A binder at this site on a nickel transport protein from Kryptobacter tengchongensis faced a mixed surface, mostly β-strand, with greasy side chains lying among charged groups, hydroxyls and exposed backbone. Covering the greasy parts can favor binding, but polar groups that lose their water generally need new partners.

Target sequence: MRVKFKKVLNQRLEIILFKNPFSLKIGDEVEAQVLFEGKPLVNKTVMLYSLVQGKVFEQDVKTDKNGVAKFKINNSGFHLIRLVHLRRCEKCSDADWESFWASFSFEIQQR

Starting nanobody sequence: QVQLQESGGGLVQPGGSLRLSCAASGTLANSILLGWYRQAPGKERELVASITSGLKTDYAESVEGRFTISRDNVKNTLYLQMNSLKPEDTAMYYCRDFTFDSWGQGTQVTVSS

This is the structural model for those sequences.
């Protein structure tokens, strides 16, 4: 039996940073809270990608009891935080599961 | 799920050119970060080029100046223009959408005389 998925991109899954990303620098820790329909997602894997000089670095972090994932800023350059949340959809005529996607991007300046 | 499909690979002589395409089954307009990887026999898959939704590009040192990544959100296609090809560019090339965690199946590029 094949399972069908659809993407939902309407702000129901949110990433909230507790710091202004323009103030972040190498060595800082960034805290990202993940909310689904206003409630923290606990024990959820969130990914950070950073790109510098043609290389990609990845951190996978699980959210805590408050829905917070903590990432270390190790590189300058482009950064992308992302996650997916799957929910069973019994009322959908076109899928069995809904996928909700959230991302947050920012740039870390070299000193 | 967005599905990605590469095309445009083939056999080419050193110094030649190829243009790879990566067609998405859905829109790329929400894809914040896209990239091309390659994997040579016996080696690990490596990032070759990346492009953001803001069109900022980044390249591996080994291909900078020879390869150009671009994206077309009307055609929902990611491109890699490969010029001045060398035997060490021989690899399976994969496109990746980092935002939605999707990979293509790959297209082979072989550079030999």
């Amino acid at each position: 039996m094949r399972v069908k998925f659809k993407k939902v991109l309407n702000q129901r899954l949110e990433i909230i940073l507790f710091k202004n990303p323009f103030s972040l620098k190498i060595g800082d820790e960034v805290e990202a809270q993940v909310l689904f329909e206003g409630k923290p997602l606990v024990n959820k894997t969130v990914m950070l990608y950073s790109l510098v000089q043609g290389k990609v670095f990845e951190q996978d972090v699980k959210t805590d009891k408050n829905g917070v994932a903590k990432f270390k800023i190790n590189n300058s350059g482009f950064h992308l935080i992302r996650l997916v949340h799957l929910r069973r959809c019994e009322k959908c005529s076109d899928a069995d599961w809904e996928s909700f996607w959230a991302s947050f991007s920012f740039e870390i300046q070299q000193r | 799920q967005v599905q990605l499909q590469e095309s445009g690979g083939g056999l080419v002589q050193p110094g030649g050119s190829l243009r790879l395409s990566c067609a998405a089954s859905g829109t790329l307009a929400n894809s914040i970060l896209l990239g091309w990887y390659r994997q040579a026999p016996g080696k690990e898959r490596e990032l070759v080029a990346s492009i953001t939704s803001g069109l900022k590009t980044d390249y591996a040192e080994s291909v900078e100046g020879r390869f150009t990544i671009s994206r077309d959100n009307v055609k929902n296609t990611l491109y890699l223009q490969m010029n001045s090809l060398k035997p060490e560019d021989t690899a399976m090339y994969y496109c990746r959408d980092f935002t939605f965690d999707s990979w293509g199946q790959g297209t082979q590029v072989t550079v030999s005389s």

All structures and changes in binding described here were predicted, not measured. Numbering runs sequentially along each chain, without an antibody scheme, and mutations always refer to the nanobody.

At the start, the nanobody's CDR1 loop covered the target's hydrophobic patch of L51, F78 and L80. CDR2 reached the target's Q53–G54 turn and E107, while CDR3 extended across target Y49, R82 and W101.

## Mutant 1

As a result of I32A/F98L/F100R/D101P, predicted affinity fell sharply. I32 had packed against target F78 and L80, F98 against Y49 and V56, F100 against K7, L9 and W101, and D101 against R82. No reliable pose remained. Losing two rings and placing arginine near the target's K7 could both have hurt, but their effects were inseparable.

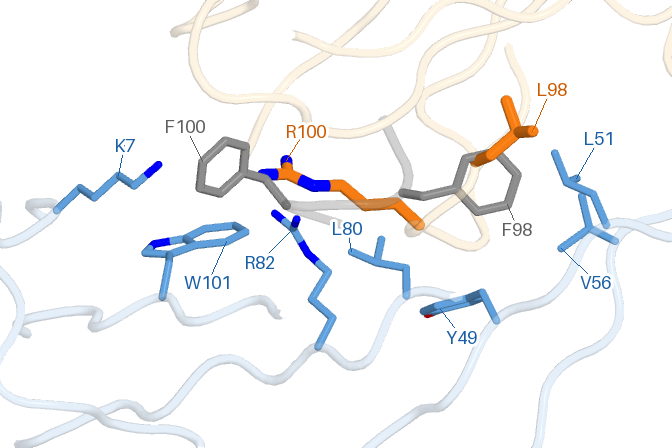
F98L and F100R near target K7, Y49 and W101, with old side chains gray, new ones orange and target residues blue. Each close-up shows one of several predicted models, with close polar atoms joined by dashes; the text follows the consensus of the predictions, so the two can differ.

## Mutant 2

Next came I32V/S50T/F98R/D101R, a far looser binder in the prediction than the best design so far. It had no dependable pose. Valine shortened a hydrophobic contact, and S50 had only grazed target L51. The likelier trouble was electrostatic, since both new arginines replaced residues touching the target's positively charged R82.

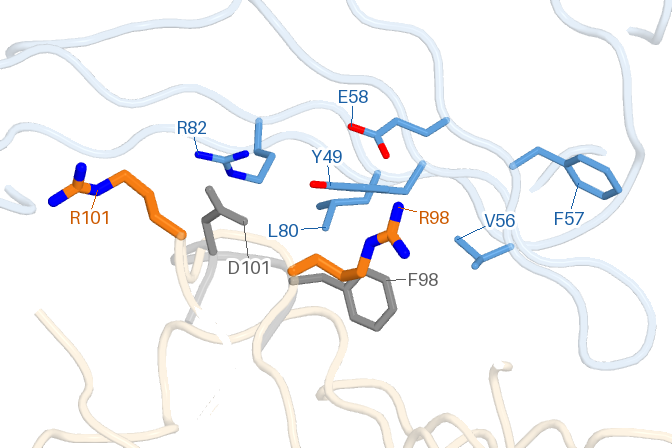
F98R and D101R, laid onto the earlier pose, near target Y49, V56 and R82.

## Mutant 3

With L33S/T52V/K56L/R96S, modelled recognition of the target deteriorated badly. L33 had covered the target's hydrophobic patch, T52 had touched F78, K56 had formed a salt bridge with E107, and R96 had hydrogen-bonded to Y49. Serine offers little nonpolar surface and leucine cannot pair with a carboxylate, so the uncertain pose that resulted had several possible causes.

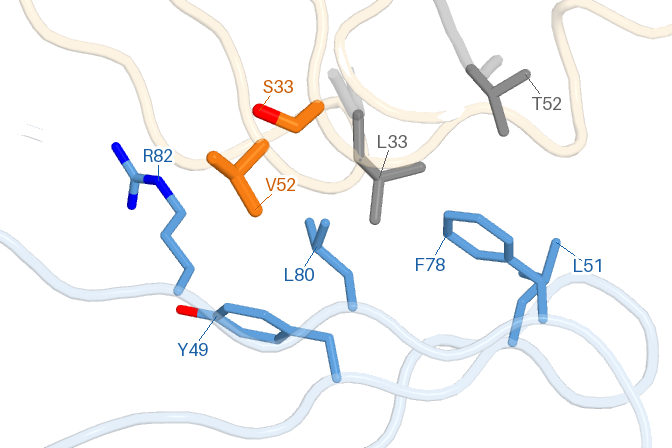
L33S and T52V near target L51, F78 and L80.

## Mutant 4

The thing to know about N30D/K56R/T57P/D58Y is that it greatly weakened the predicted interaction. No convincing pose emerged. N30 had rested on target L9, and T57 had no steady partner. Arginine preserved the charge facing target E107, but tyrosine replaced the compact D58, which had hydrogen-bonded to the backbone of target Q53 and G54. Proline may also have distorted CDR2.

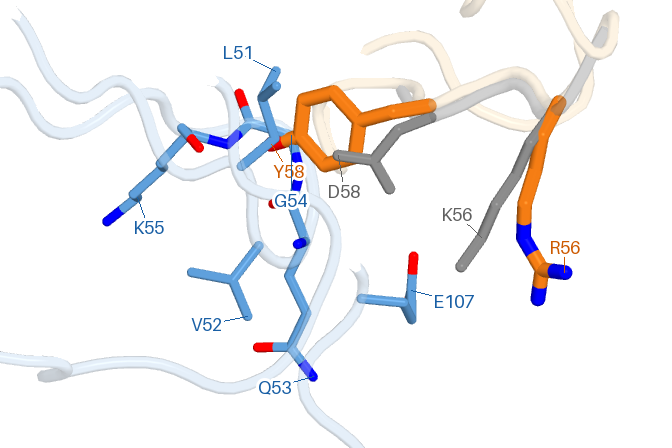
D58Y and K56R, laid onto the earlier pose, near target Q53, G54 and E107.

## Mutant 5

D101N was expected to weaken binding severely. Aspartate had lain against target R82, and asparagine, though almost the same shape, left the pose unresolved. The main difference is the negative charge, which suggests that attraction to R82 mattered even without a salt bridge in the starting model.

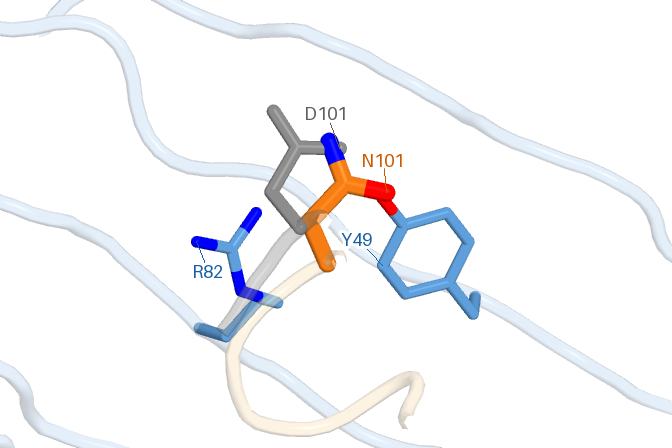
D101N near target Y49 and R82.

## Mutant 6

For D58I versus the best design so far, the prediction was much weaker binding. The nanobody could not be placed with confidence. Isoleucine's side chain cannot accept hydrogen bonds, so it probably left the backbone of target Q53 and G54 without the partner that aspartate had supplied.

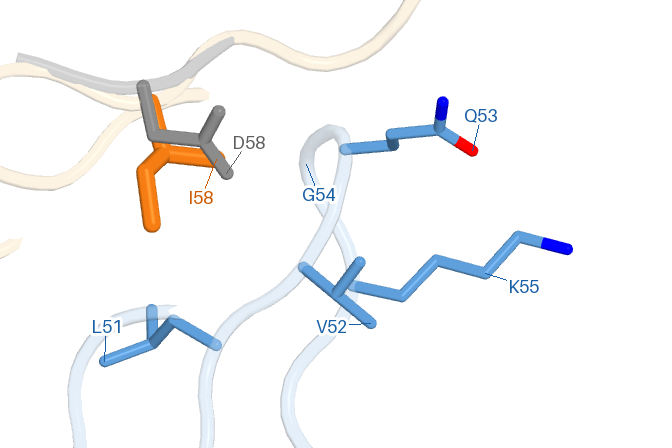
D58I, laid onto the earlier pose, near target V52, Q53 and G54.

## Mutant 7

With D58L, computed affinity dropped steeply. Leucine branches farther from the backbone than isoleucine and better resembles aspartate in outline, yet it too gave no trustworthy pose. The target's turn apparently needed polar atoms as well as a suitable shape.

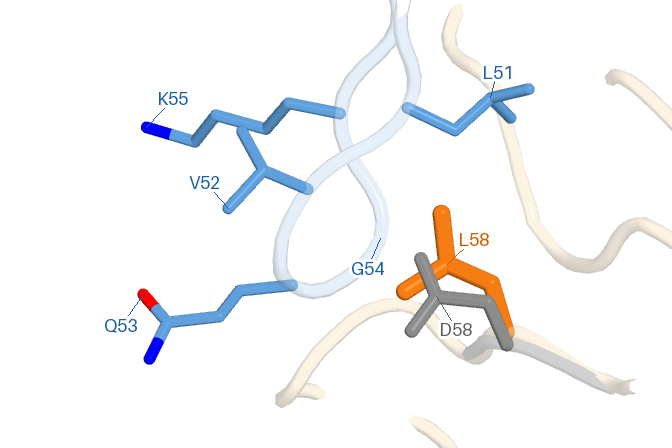
D58L, laid onto the earlier pose, near target V52, Q53 and G54.

## Mutant 8

The combination I32T/D58N/R96K/D101S was modelled as a much looser binder than the best design so far. Threonine reduced the nonpolar surface facing target F78 and L80, lysine altered the donor to target Y49, and both aspartates lost their charge. No clear pose survived. This echoed D101N, although the other mutations could have contributed.

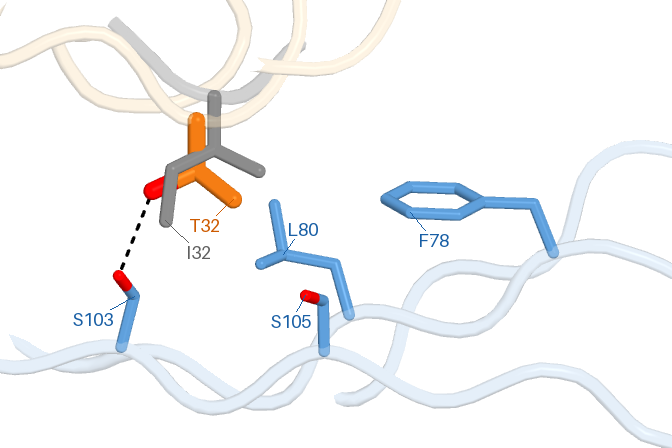
I32T near target F78, L80, S103 and S105.

## Mutant 9

When I32Q/L33I/Y59N/R96Y was made, predicted recognition of the target improved. I32 had offered only packing against target F78 and L80. Q32 kept L80 and hydrogen-bonded to both the side chains and backbone of target S103 and S105. Glutamine suits such a boundary, with methylenes to lie on leucine and an amide that both donates and accepts.

Y96 hydrogen-bonded to target R82 in place of R96's bond to Y49, and removed a positive charge from that neighborhood. I33 touched the hydrophobic patch more lightly than L33 had, while N59, like Y59, only brushed the target's turn. Elsewhere, the nanobody's S50 and K56 gained packing on target F78, and T99 lost its backbone bond to R82. The gain could not be assigned to one mutation, and all four were carried forward in the new best design so far.

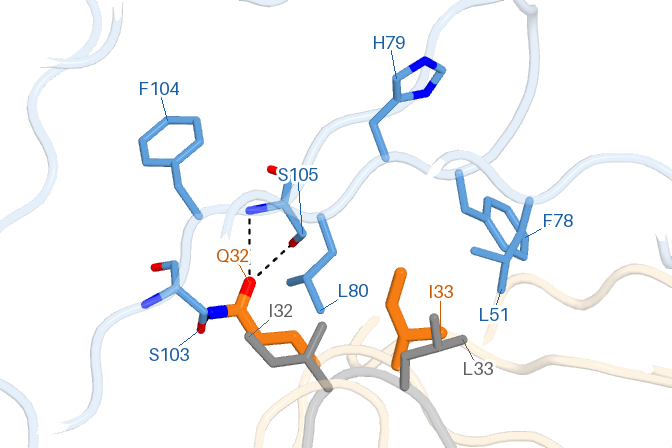
I32Q and L33I near target F78, L80, S103 and S105.

## Mutant 10

T52R/N59Y/F98V/D101F weakened the modelled interaction drastically. In the best design so far, D101 formed a salt bridge with target R82, F98 packed on Y49 and L51, and T52 touched F78. Phenylalanine could not keep that bridge, valine offered less surface, and arginine added bulk, while N59Y reverted a peripheral residue. Without a credible pose, these remained only candidate explanations.

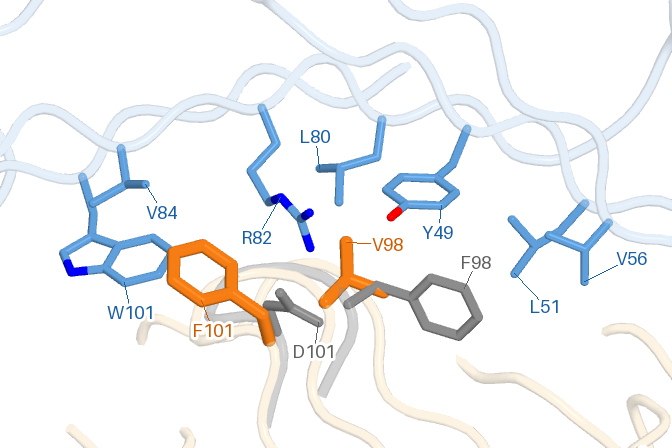
F98V and D101F, laid onto the earlier pose, near target Y49, L51 and R82.

## Mutant 11

D58P was expected to weaken binding greatly. This time a pose persisted, with P58 packing on target Q53 and making a backbone-to-backbone hydrogen bond with G54. Aspartate's side-chain bonds to the turn were gone, however, as was its packing on target V52 and F78. Although I33 packed more closely, Q32 lost its bonds to the backbone of target S103 and S105, suggesting that the whole nanobody had shifted.

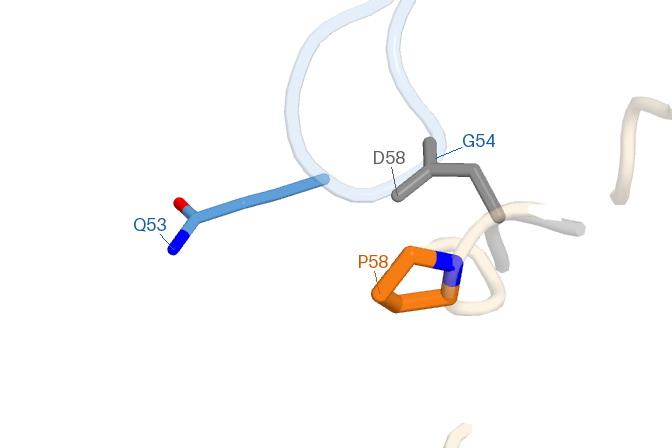
D58P near target Q53 and G54, with the old binder laid onto the new pose.

## Mutant 12

Against the best design so far, T52A/D58Y/F98W/F100L was predicted to bind far more weakly. Its placement was uncertain. Alanine trimmed a contact with target F78, tyrosine displaced the aspartate at the turn, tryptophan added bulk beside target Y49 and L51, and leucine removed the ring from target K7, L9 and W101. The earlier results at position 58 made D58Y one plausible cause.

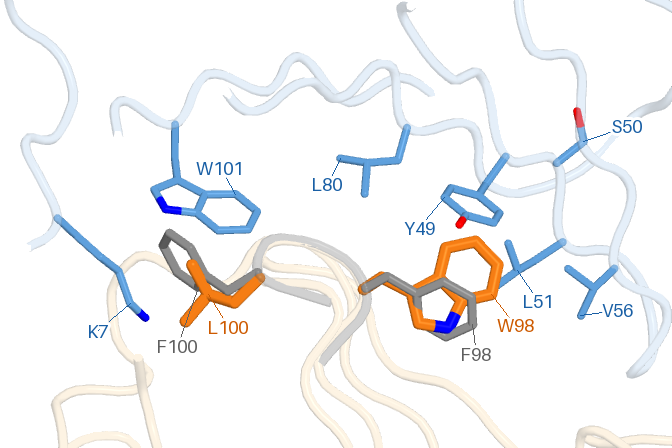
F98W and F100L, laid onto the earlier pose, near target K7, Y49, L51 and W101.

## Mutant 13

As a result of F98Y, predicted affinity decreased substantially. The ring still packed on target Y49 and the backbone still bonded to R82, but contact moved from target L51 to V56, and the added hydroxyl found no hydrogen-bond partner there. As with D58P, I33 packed more closely while Q32 lost its bonds to the target backbone. Accommodating the hydroxyl may have nudged the nanobody out of register.

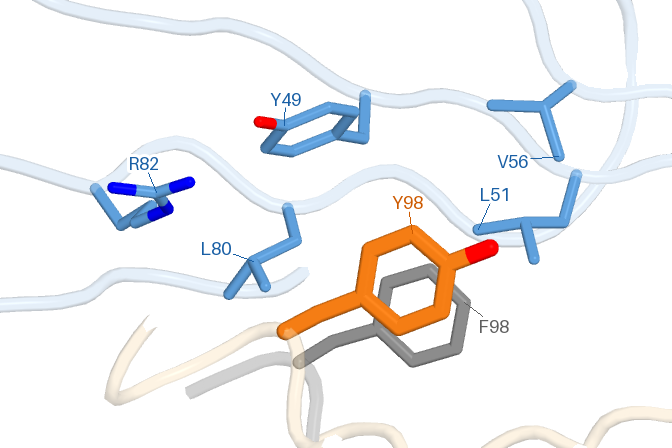
F98Y near target Y49, L51, V56 and R82.

## Mutant 14

The reversion Q32I gave a much looser predicted binder than the best design so far. Isoleucine could not make glutamine's hydrogen bonds to target S103 and S105, and no secure pose was found. The starting design had held a pose with isoleucine here, so this result showed glutamine's value specifically alongside I33, N59 and Y96.

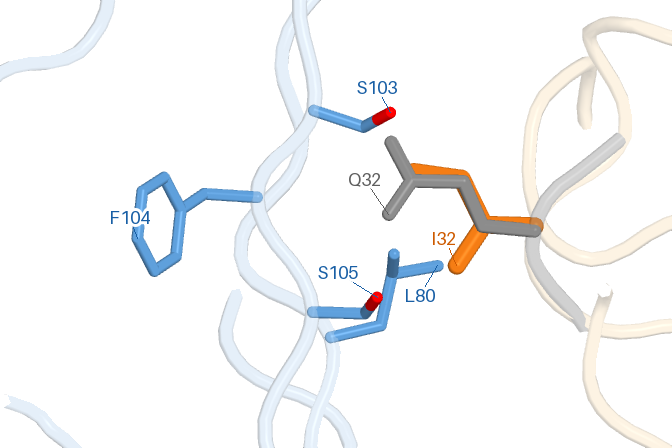
Q32I, laid onto the earlier pose, near target L80, S103 and S105.

## Mutant 15

With T99S, computed recognition of the target improved. T99 had only skimmed target L80, R82, W101 and S103, whereas S99 hydrogen-bonded to S103. Removing the methyl group probably freed the hydroxyl to turn toward its partner. I33 also settled against target L51 and L80, while D58 lost its bond to G54 but kept the one to Q53. T99S was carried forward into the best design so far.

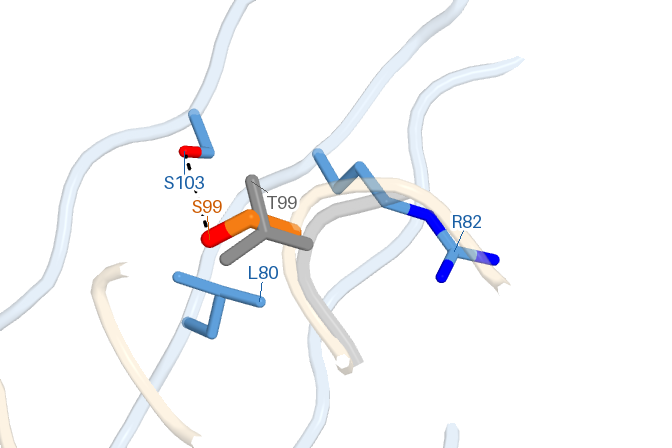
T99S near target L80, R82 and S103.

## Mutant 16

N30L/T52F/F98P/F100L markedly weakened the predicted interaction. N30 no longer had a steady contact, but T52F enlarged a residue already against target F78, and both CDR3 rings were removed. Proline also restricts the backbone, which at position 98 had bonded to target R82. The pose was too uncertain to distinguish these effects.

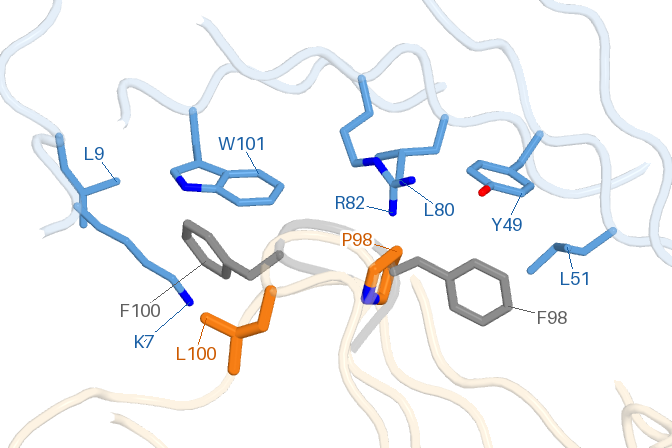
F98P and F100L, laid onto the earlier pose, near target L51, R82 and W101.

## Mutant 17

I33V/K56A/D101N/S102R was expected to weaken binding considerably. No reliable arrangement was found. Valine shortened the contact with target L51 and L80, alanine gave up the salt bridge to target E107, and D101N again neutralized the residue beside target R82. S102R added positive charge near target K7, so three mutations plausibly worsened the electrostatics.

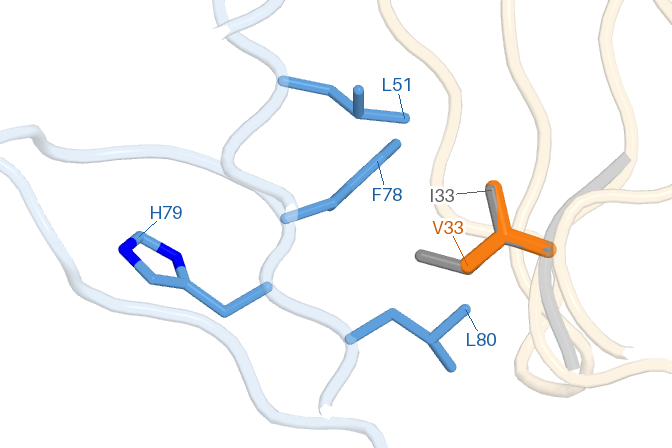
I33V, laid onto the earlier pose, near target L51, F78 and L80.

## Mutant 18

Compared with the best design so far, S50K/S99G/F100L/D101Q was modelled as binding much more weakly. Lysine put a long, charged side chain where S50 had met target F78, glycine removed the hydroxyl bonded to target S103, leucine replaced the ring on target W101, and glutamine lacked D101's charge. With no firm pose, their individual costs stayed unknown.

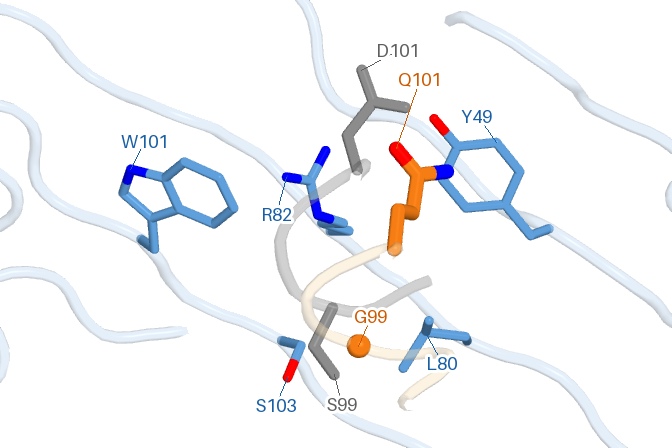
D101Q and S99G near target R82, W101 and S103.

## What the predictions favor

The best design overall was mutant 15, carrying I32Q/L33I/Y59N/R96Y/T99S. It had a confidently modelled interface and was predicted to bind far better than the start.

Final nanobody sequence: QVQLQESGGGLVQPGGSLRLSCAASGTLANSQILGWYRQAPGKERELVASITSGLKTDNAESVEGRFTISRDNVKNTLYLQMNSLKPEDTAMYYCYDFSFDSWGQGTQVTVSS

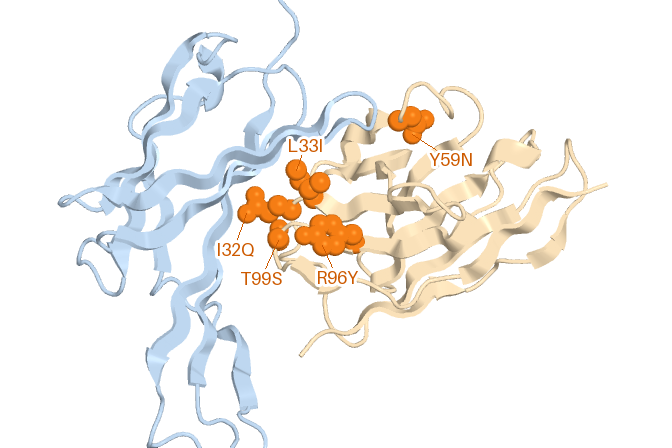
The whole final complex, with the target pale blue, the nanobody pale orange and side chains that differ from the start as orange spheres.

The predictions favored hydrophobic cover ringed by well-matched polar groups. The clearest preferences were glutamine at nanobody position 32 for target S103 and S105, serine at 99 for S103, aspartate at 58 for the Q53 backbone, aspartate at 101 beside R82, and phenylalanine at 98 against L51.

Other contacts were never tested singly. The nanobody's I33 and framework L47 covered target L51, small S50 and T52 met F78, K56 paired with E107, Y96 bonded to R82, and F100 lay on K7, L9 and W101.

The predictions argued against replacing Q32 or D58 with hydrophobic residues, neutralizing D101, or adding a hydroxyl to F98. Extra positive charge near the target's R82 and K7 also looked unpromising, though it only ever arrived with other mutations.